Designing a minibinder against a MarR family regulator

The site on this target poses a problem of mixed chemistry. Positively charged arginines alternate with hydrophobic side chains along one helix, and a neighboring loop offers serine hydroxyls, an aspartate and exposed backbone. A binder has to cover the greasy patches without leaving the charged and polar groups beside them short of partners.

The target is a MarR family transcriptional regulator from a Tissierellia bacterium, possibly a single domain of it, and the binder is an 87-residue helical minibinder. All structures and binding outcomes here come from computer prediction, and none has been measured.

Target sequence: MKTSYGKVSDQNLRLWIEFSRLNLVITREIFRDFPQFDLSPSQFAVIEALYHKGDLSVGEVTRVILMTSGNLTVVVKNLEKCGLIEIRKGADRRKKILSITPRGREMVEQVFPLHLKRLDHLLNTYTDEEKSSLITLLRQGRKQMEQLPKENNQ

Starting binder sequence: QRSRAQLQELDADVKGKAQAFEFLIRAVRRIDETGEGNPLNLDREELIEWAQEVYDYVRDAVEQQGGSPKSRARLARMRQILAPYLQ

Predicted complex (target, then binder):
Amino acid sequence: MKTSYGKVSDQNLRLWIEFSRLNLVITREIFRDFPQFDLSPSQFAVIEALYHKGDLSVGEVTRVILMTSGNLTVVVKNLEKCGLIEIRKGADRRKKILSITPRGREMVEQVFPLHLKRLDHLLNTYTDEEKSSLITLLRQGRKQMEQLPKENNQ
Amino acid sequence: QRSRAQLQELDADVKGKAQAFEFLIRAVRRIDETGEGNPLNLDREELIEWAQEVYDYVRDAVEQQGGSPKSRARLARMRQILAPYLQ
């Protein structure tokens, strides 16, 4: 009962489906430890970025967050309320600069090792060679797809 | 307890997953009703497996994070819809 769209399109569809299902499985597991720390994935992404990269503007945080479904403004305000970050005006007074607090640093230091253990558990189902190949293919694909001309699909 | 941002993030994620789940189940029902193929070029068992994976994701997220009443209702509906397809 399967439909075929031609060999090339069938393979492209299968690739997209397998990627989508894999992402669902990985995402389900890597954030499993966050609720015990009262953290969302977006909140962790922000404090982890500040922990590893230092102070960032709101614009810079927007660019370094790899995954978010939430309103970044709301996430940042709630992190400030919880004492995990500080917000100050930058040198030009129009930019807001985010800094991680000592409490925020402690939070990252507690959560990040657990996050890495879950990543290792899942991704070590691949060999080192397979992971290297996937990293190369995914990075190249992302860069090439970003360069594609926009199409008008009317 | 749960922050407002954390609950909003969970609710948006659950809503998107519930929509994906319903799309998968509609594809299963189309196979059952018409015998025709489906847009995803998956067989019935693959569609049910994927729908189950989406349900499992939402169940774990809602149970671990406490979910809003809307998200809990979506989970309950997904469970009811999925139950006839499990053996």

In the starting model, the binder's second helix lies along the arginine-rich target helix. Binder E46, E49, E53 and D60 form salt bridges there, while W50 and Y57 supply aromatic surfaces. In the binder's first helix, Q6 and E9 meet the target stretch from L39 to S42. Replacements are always in the binder, and each mutant is compared with the working design, the best one so far.

What happens with R2Q and R4K, near the binder's N-terminus? The prediction is about level, and the working design stays as it is. Binder R2 forms a salt bridge with target D38, which the neutral glutamine gives up without finding another partner. Position 4 has no lasting contact as arginine or lysine, and binder N41 stops resting against target T3. The R2 salt bridge appears dispensable, perhaps because it sits on an exposed chain end.

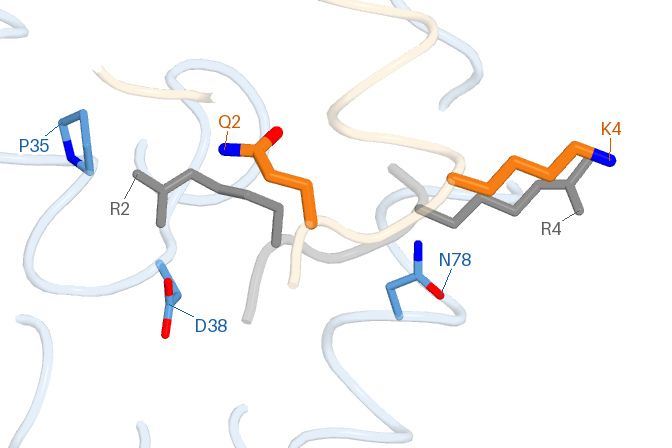
Binder replacements R2Q and R4K near target P35, D38 and N78, with old side chains in gray, new ones in orange and target residues in blue. Each close-up shows one of several predicted models, with close polar atoms joined by dashes; the text follows the consensus of the predictions, so the two can differ.

How do E9L in the first helix and Y57R in the second fare? This mutant is a far poorer predicted binder and is dropped. Binder E9 had hydrogen bonded to target S40 and S42, including the S42 backbone, and Y57 had lain across target L24, T27 and R28. The model cannot place the mutant reliably, so its new contacts are unknown. Leucine has no side-chain group for those hydrogen bonds, and arginine would bring a positive charge near R28. Either could be responsible.

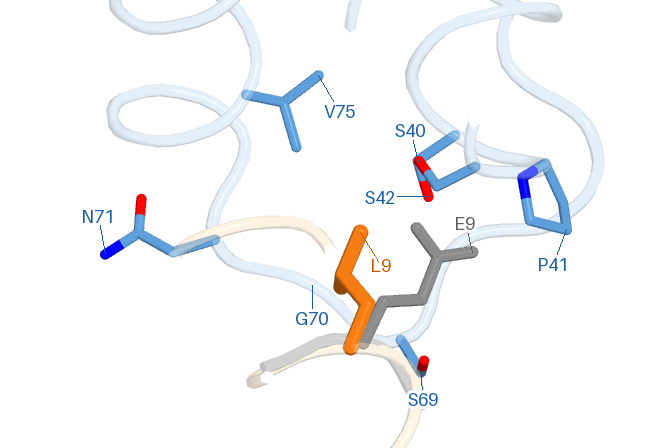
E9L, with the mutant laid onto the earlier design's pose, near target S40, P41 and S42.

What do S3T and R4H do? They leave the prediction about where it was and are not kept. Binder S3, in the opening loop, only grazes target D38, Q43 and N78, and threonine grazes N78 alone. Histidine at position 4 stays clear of the target, as arginine did. Binder E9 loses its hydrogen bond to target S40 at no evident cost. These two positions seem to tolerate some variation.

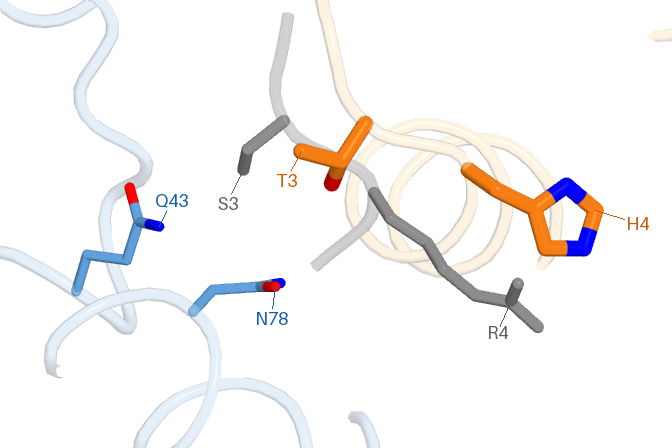
S3T and R4H, shown with target Q43 and N78.

What follows from Q6K, E9N and D56R together? The mutant comes out behind in the prediction and is set aside. Binder Q6 had rested on target L39 and S40, whereas lysine merely brushes D38. The shorter, neutral asparagine at position 9 keeps none of the glutamate's hydrogen bonds. In the second helix, arginine at 56 presses against target R28, putting like charges together where the aspartate had made only slight contact. Elsewhere, binder L40 gains contact with target I17 and binder N41 loses its packing on target T3. Lost hydrogen bonds and charge repulsion are both plausible causes.

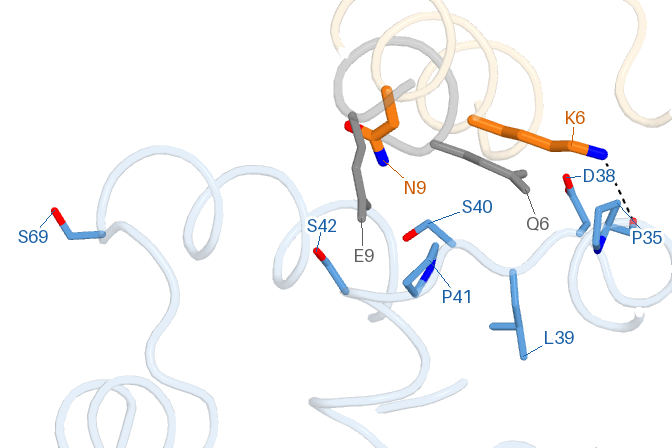
Q6K and E9N beside target D38, L39, S40 and S42.

What if Q6N and E9D each shorten a side chain by one carbon? By the model, binding is about as likely as before, so the working design is unchanged. Aspartate at 9 still hydrogen bonds to target S40 but no longer to S42. Asparagine at 6 hydrogen bonds to both the side chain and backbone of target D38, and lies against D38 and S40. The new bonds may make up for the lost ones.

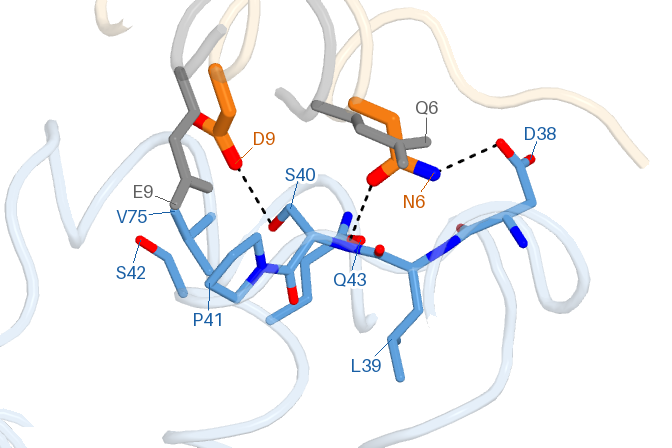
Q6N and E9D with target D38, S40 and S42.

Where do N38I, in a binder loop, and Y57V leave the design? They put it far behind in the prediction, and neither is carried forward. Binder N38 had only skimmed target T3 and Y5, while Y57 had covered L24, T27 and R28. No trustworthy pose emerges for the mutant. Valine is hydrophobic but has little of an aromatic ring's reach, which makes it the likelier culprit, although this pair cannot settle the matter.

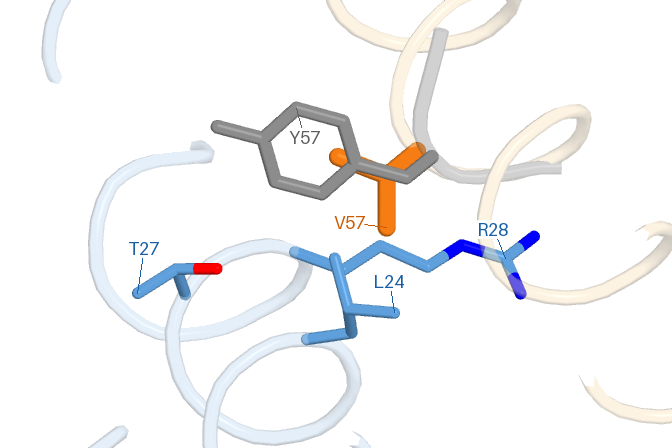
Y57V facing target L24, T27 and R28.

Does it matter if two glutamates become aspartates, in E9D and E53D? The result is a poorer predicted binder, which is discarded. Binder D53 keeps the salt bridge that E53 made with target R21. Binder D9, however, makes only glancing contact with target S40, S42 and their surroundings, and the hydrogen bonds are gone. Aspartate did reach S40 when paired with Q6N, so its fit seems to depend on context. The shortening at 53 may also contribute.

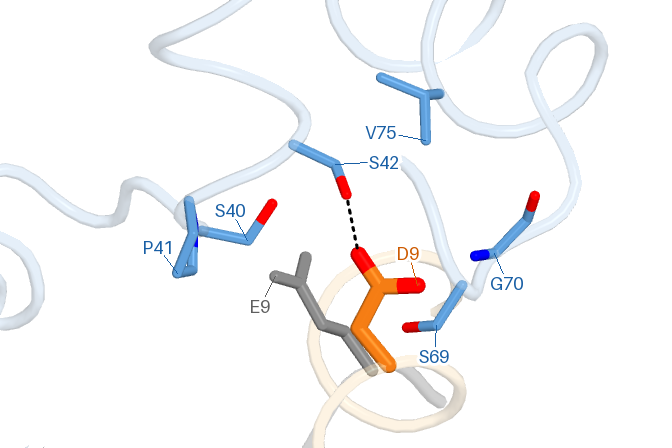
E9D near target S40, S42, S69, G70 and V75.

How does E9D do alongside N41D and Q65Y? This mutant is less likely to bind, by the model, and is not adopted. Its pose is too uncertain for contacts to be read. Besides shortening E9, it puts a charge on binder loop residue N41, which had hydrogen bonded to the backbone of target T3. Aspartate lacks asparagine's side-chain hydrogen bond donor, which could matter here. A bulky ring also replaces binder Q65 against target P35, so no single replacement can be blamed.

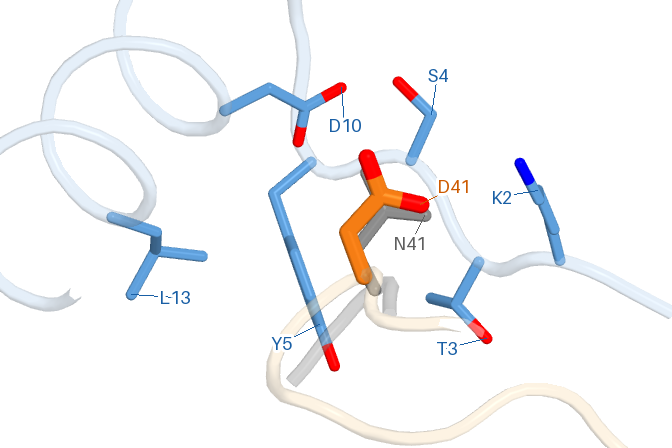
N41D with target K2, T3, Y5 and D10.

What comes of V54T and A61M in the second helix, with I81A in the third? The mutant comes out ahead in the prediction and becomes the working design, carrying all three forward. Binder A61 had no steady contact, but the long, flexible methionine reaches target F31, a good chemical match for a nonpolar side chain. Position 54 just grazes target L24 before and after, position 81 stays off the interface, and binder Q65 loses its packing on target P35. Covering F31 is the most visible explanation, though the other replacements could act through the binder's fold.

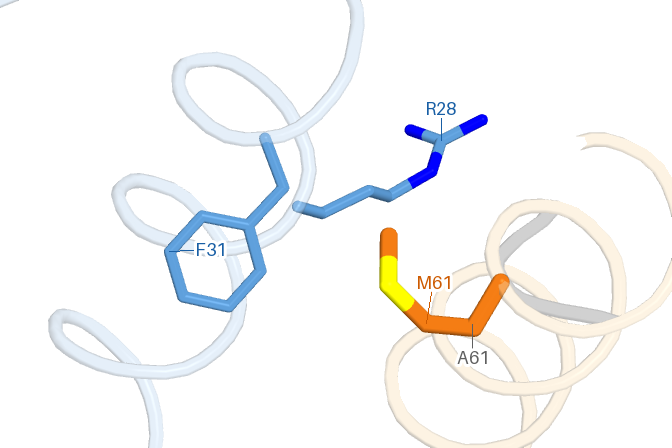
A61M with target R28 and F31.

What is the effect of A27N alone, in the first helix? It gives a better predicted binder and joins the working design. Neither alanine nor asparagine makes steady contact with the target, so direct contacts do not explain the gain. Elsewhere, binder Y57 now extends its packing to target F31, while binder Q64 slips off target P35. A small shift in how the helices sit is one possible reading.

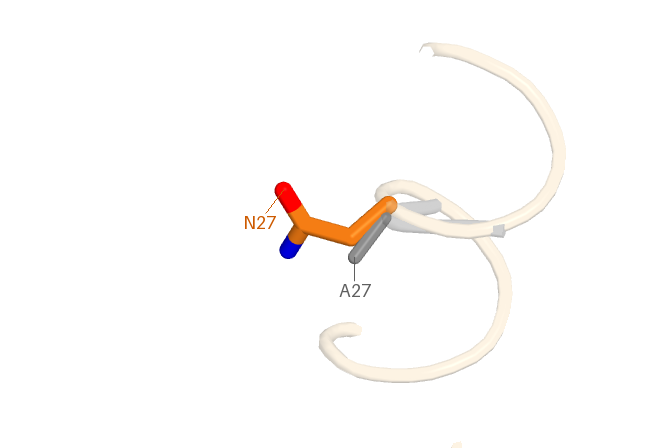
A27N, with no target residue close enough to be drawn.

How does the design respond to E9K, D56N and Y57L? It becomes far less likely to bind, by the model, and the working design stands. The mutant has no dependable pose. Lysine reverses the charge at position 9, where glutamate accepted hydrogen bonds from target S40 and S42. Asparagine removes the charge of binder D56, which lay against target R28. Leucine replaces a ring that spanned target L24, T27, R28 and F31. Any of these could hurt.

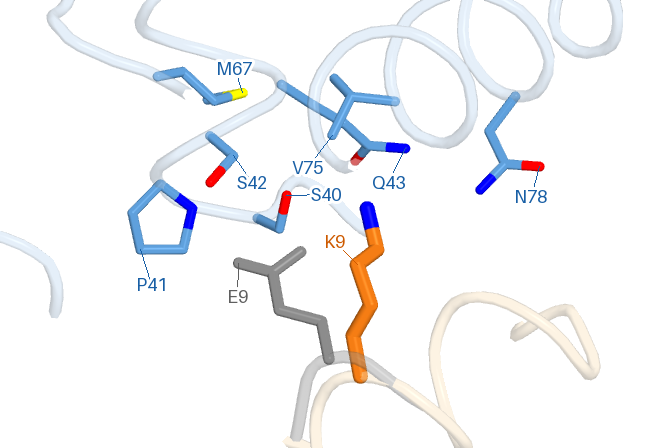
E9K near target S40, P41, S42 and Q43.

What about R44E and Q65L, both in the second helix? The pair comes out behind in the prediction and is left out. Position 44 has no steady target contact with either charge. Leucine at 65 settles against target P35, which the glutamine had only brushed, and binder Q64 regains contact there too. Meanwhile binder Y57 loses target F31, and binder S3 and Q6 lose their contacts with target N78 and Q43, respectively. Extra packing at one edge may come at the expense of the fit elsewhere.

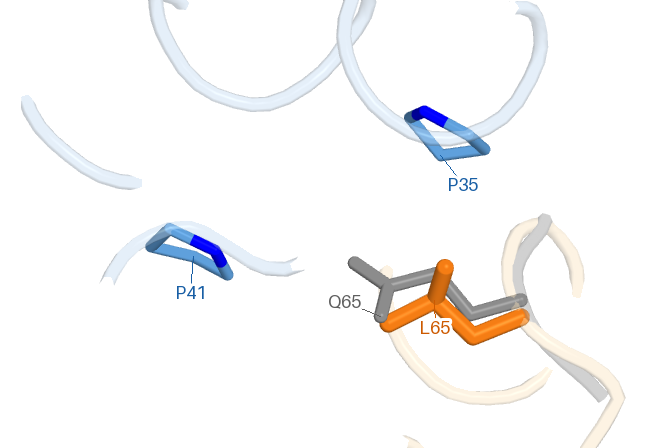
Q65L beside target P35 and P41.

What do P39D, in a binder loop, and E53Q bring? They make a far poorer predicted binder and are both dropped. Aspartate at 39 preserves the backbone hydrogen bond to target Y5 but lacks proline's rigidity. Glutamine at 53 reduces the salt bridge with target R21 to a neutral hydrogen bond. Binder R2 gains a hydrogen bond to the backbone of target P35, while binder S3, Q6 and E9 lose contacts with target N78, Q43 and S42, respectively. Lost charge pairing or a looser loop could account for the fall.

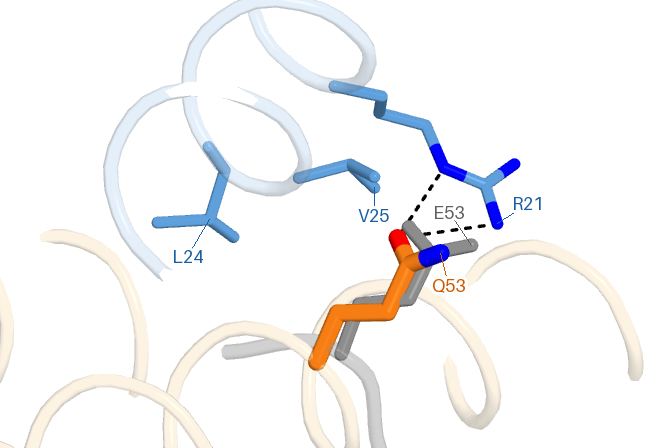
E53Q with target R21, L24 and V25.

What does Y57V do on its own? It falls far behind in the prediction, so tyrosine stays. Valine still touches target L24 and R28 but no longer reaches T27 or F31. The losses spread: binder K17 leaves target L24, and binder E9 loses its packing and backbone hydrogen bond at target S42. With only one replacement, the cost belongs to position 57. The broad ring probably helps seat the whole binder, which fits the poor predictions for mutants carrying arginine or leucine here.

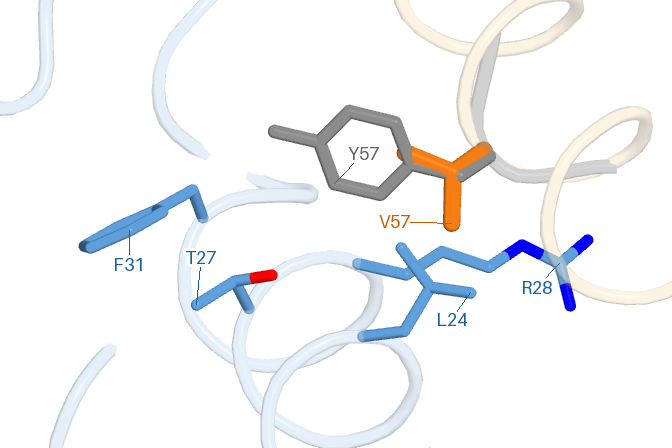
Y57V with target L24, T27, R28 and F31.

How do I48V and Q64L, in the second helix, perform? The mutant is more likely to bind, by the model, and both replacements enter the working design. Position 48 has no steady target contact in either form. Leucine at 64 lies against target R32, as glutamine did, and may better suit the hydrocarbon stem of that arginine. Binder M61 also gains contact with target R28. Improved nonpolar packing is a reasonable inference, but neither replacement is tested alone.

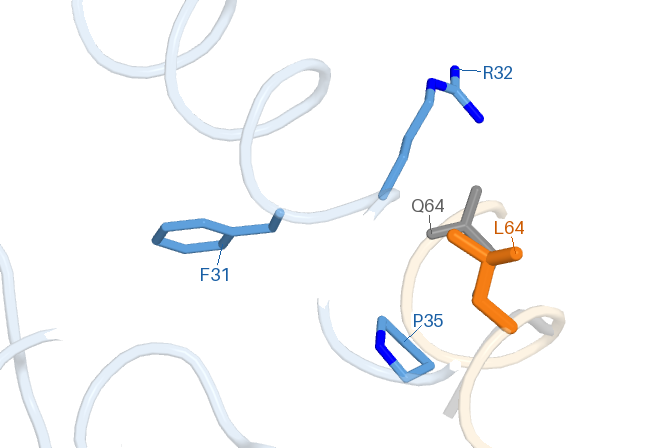
Q64L near target F31, R32 and P35.

This working design is the best of the run, carrying A27N, I48V, V54T, A61M, Q64L and I81A. It is a far better predicted binder than the starting design, and the model is confident about its interface.

Final binder sequence: QRSRAQLQELDADVKGKAQAFEFLIRNVRRIDETGEGNPLNLDREELVEWAQETYDYVRDMVELQGGSPKSRARLARMRQALAPYLQ

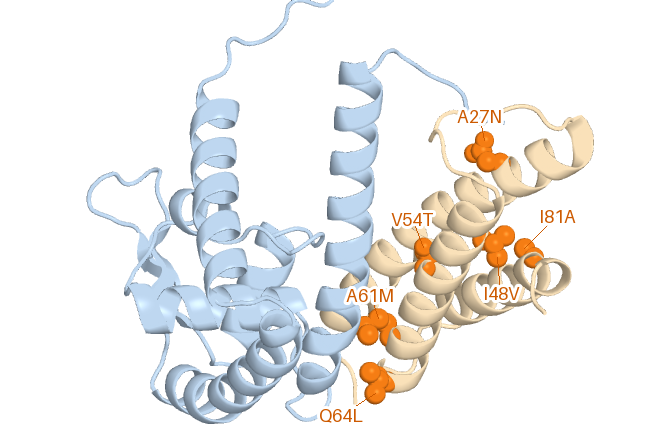
The final complex, with the target in pale blue, the binder in pale orange and side chains that differ from the start as orange spheres.

Against this target, the predictions favor a binder helix that combines broad nonpolar side chains with acidic ones. The clearest case is binder Y57, whose ring spans target L24, T27, R28 and F31. Methionine at 61 and leucine at 64 extend that surface over target F31 and the R28 and R32 side chains, though each arrived with other replacements. Binder E46, E49, E53 and D60 pair with target R14, R21, R28 and R32, and binder W50 covers target I17 and R21. Of these, only position 53 was varied, and never alone.

At the polar end of the site, the predictions favor glutamate at binder position 9 for reaching target S40 and S42, with aspartate holding level only alongside Q6N. They also lean toward keeping binder P39 and N41 against the target's N-terminal loop, while binder positions 2 to 4 look permissive. Above all, they argue against shrinking Y57. On the less certain evidence of combined replacements, they also discourage removing the negative charge at 9 or 53 and adding positive charge beside target R28.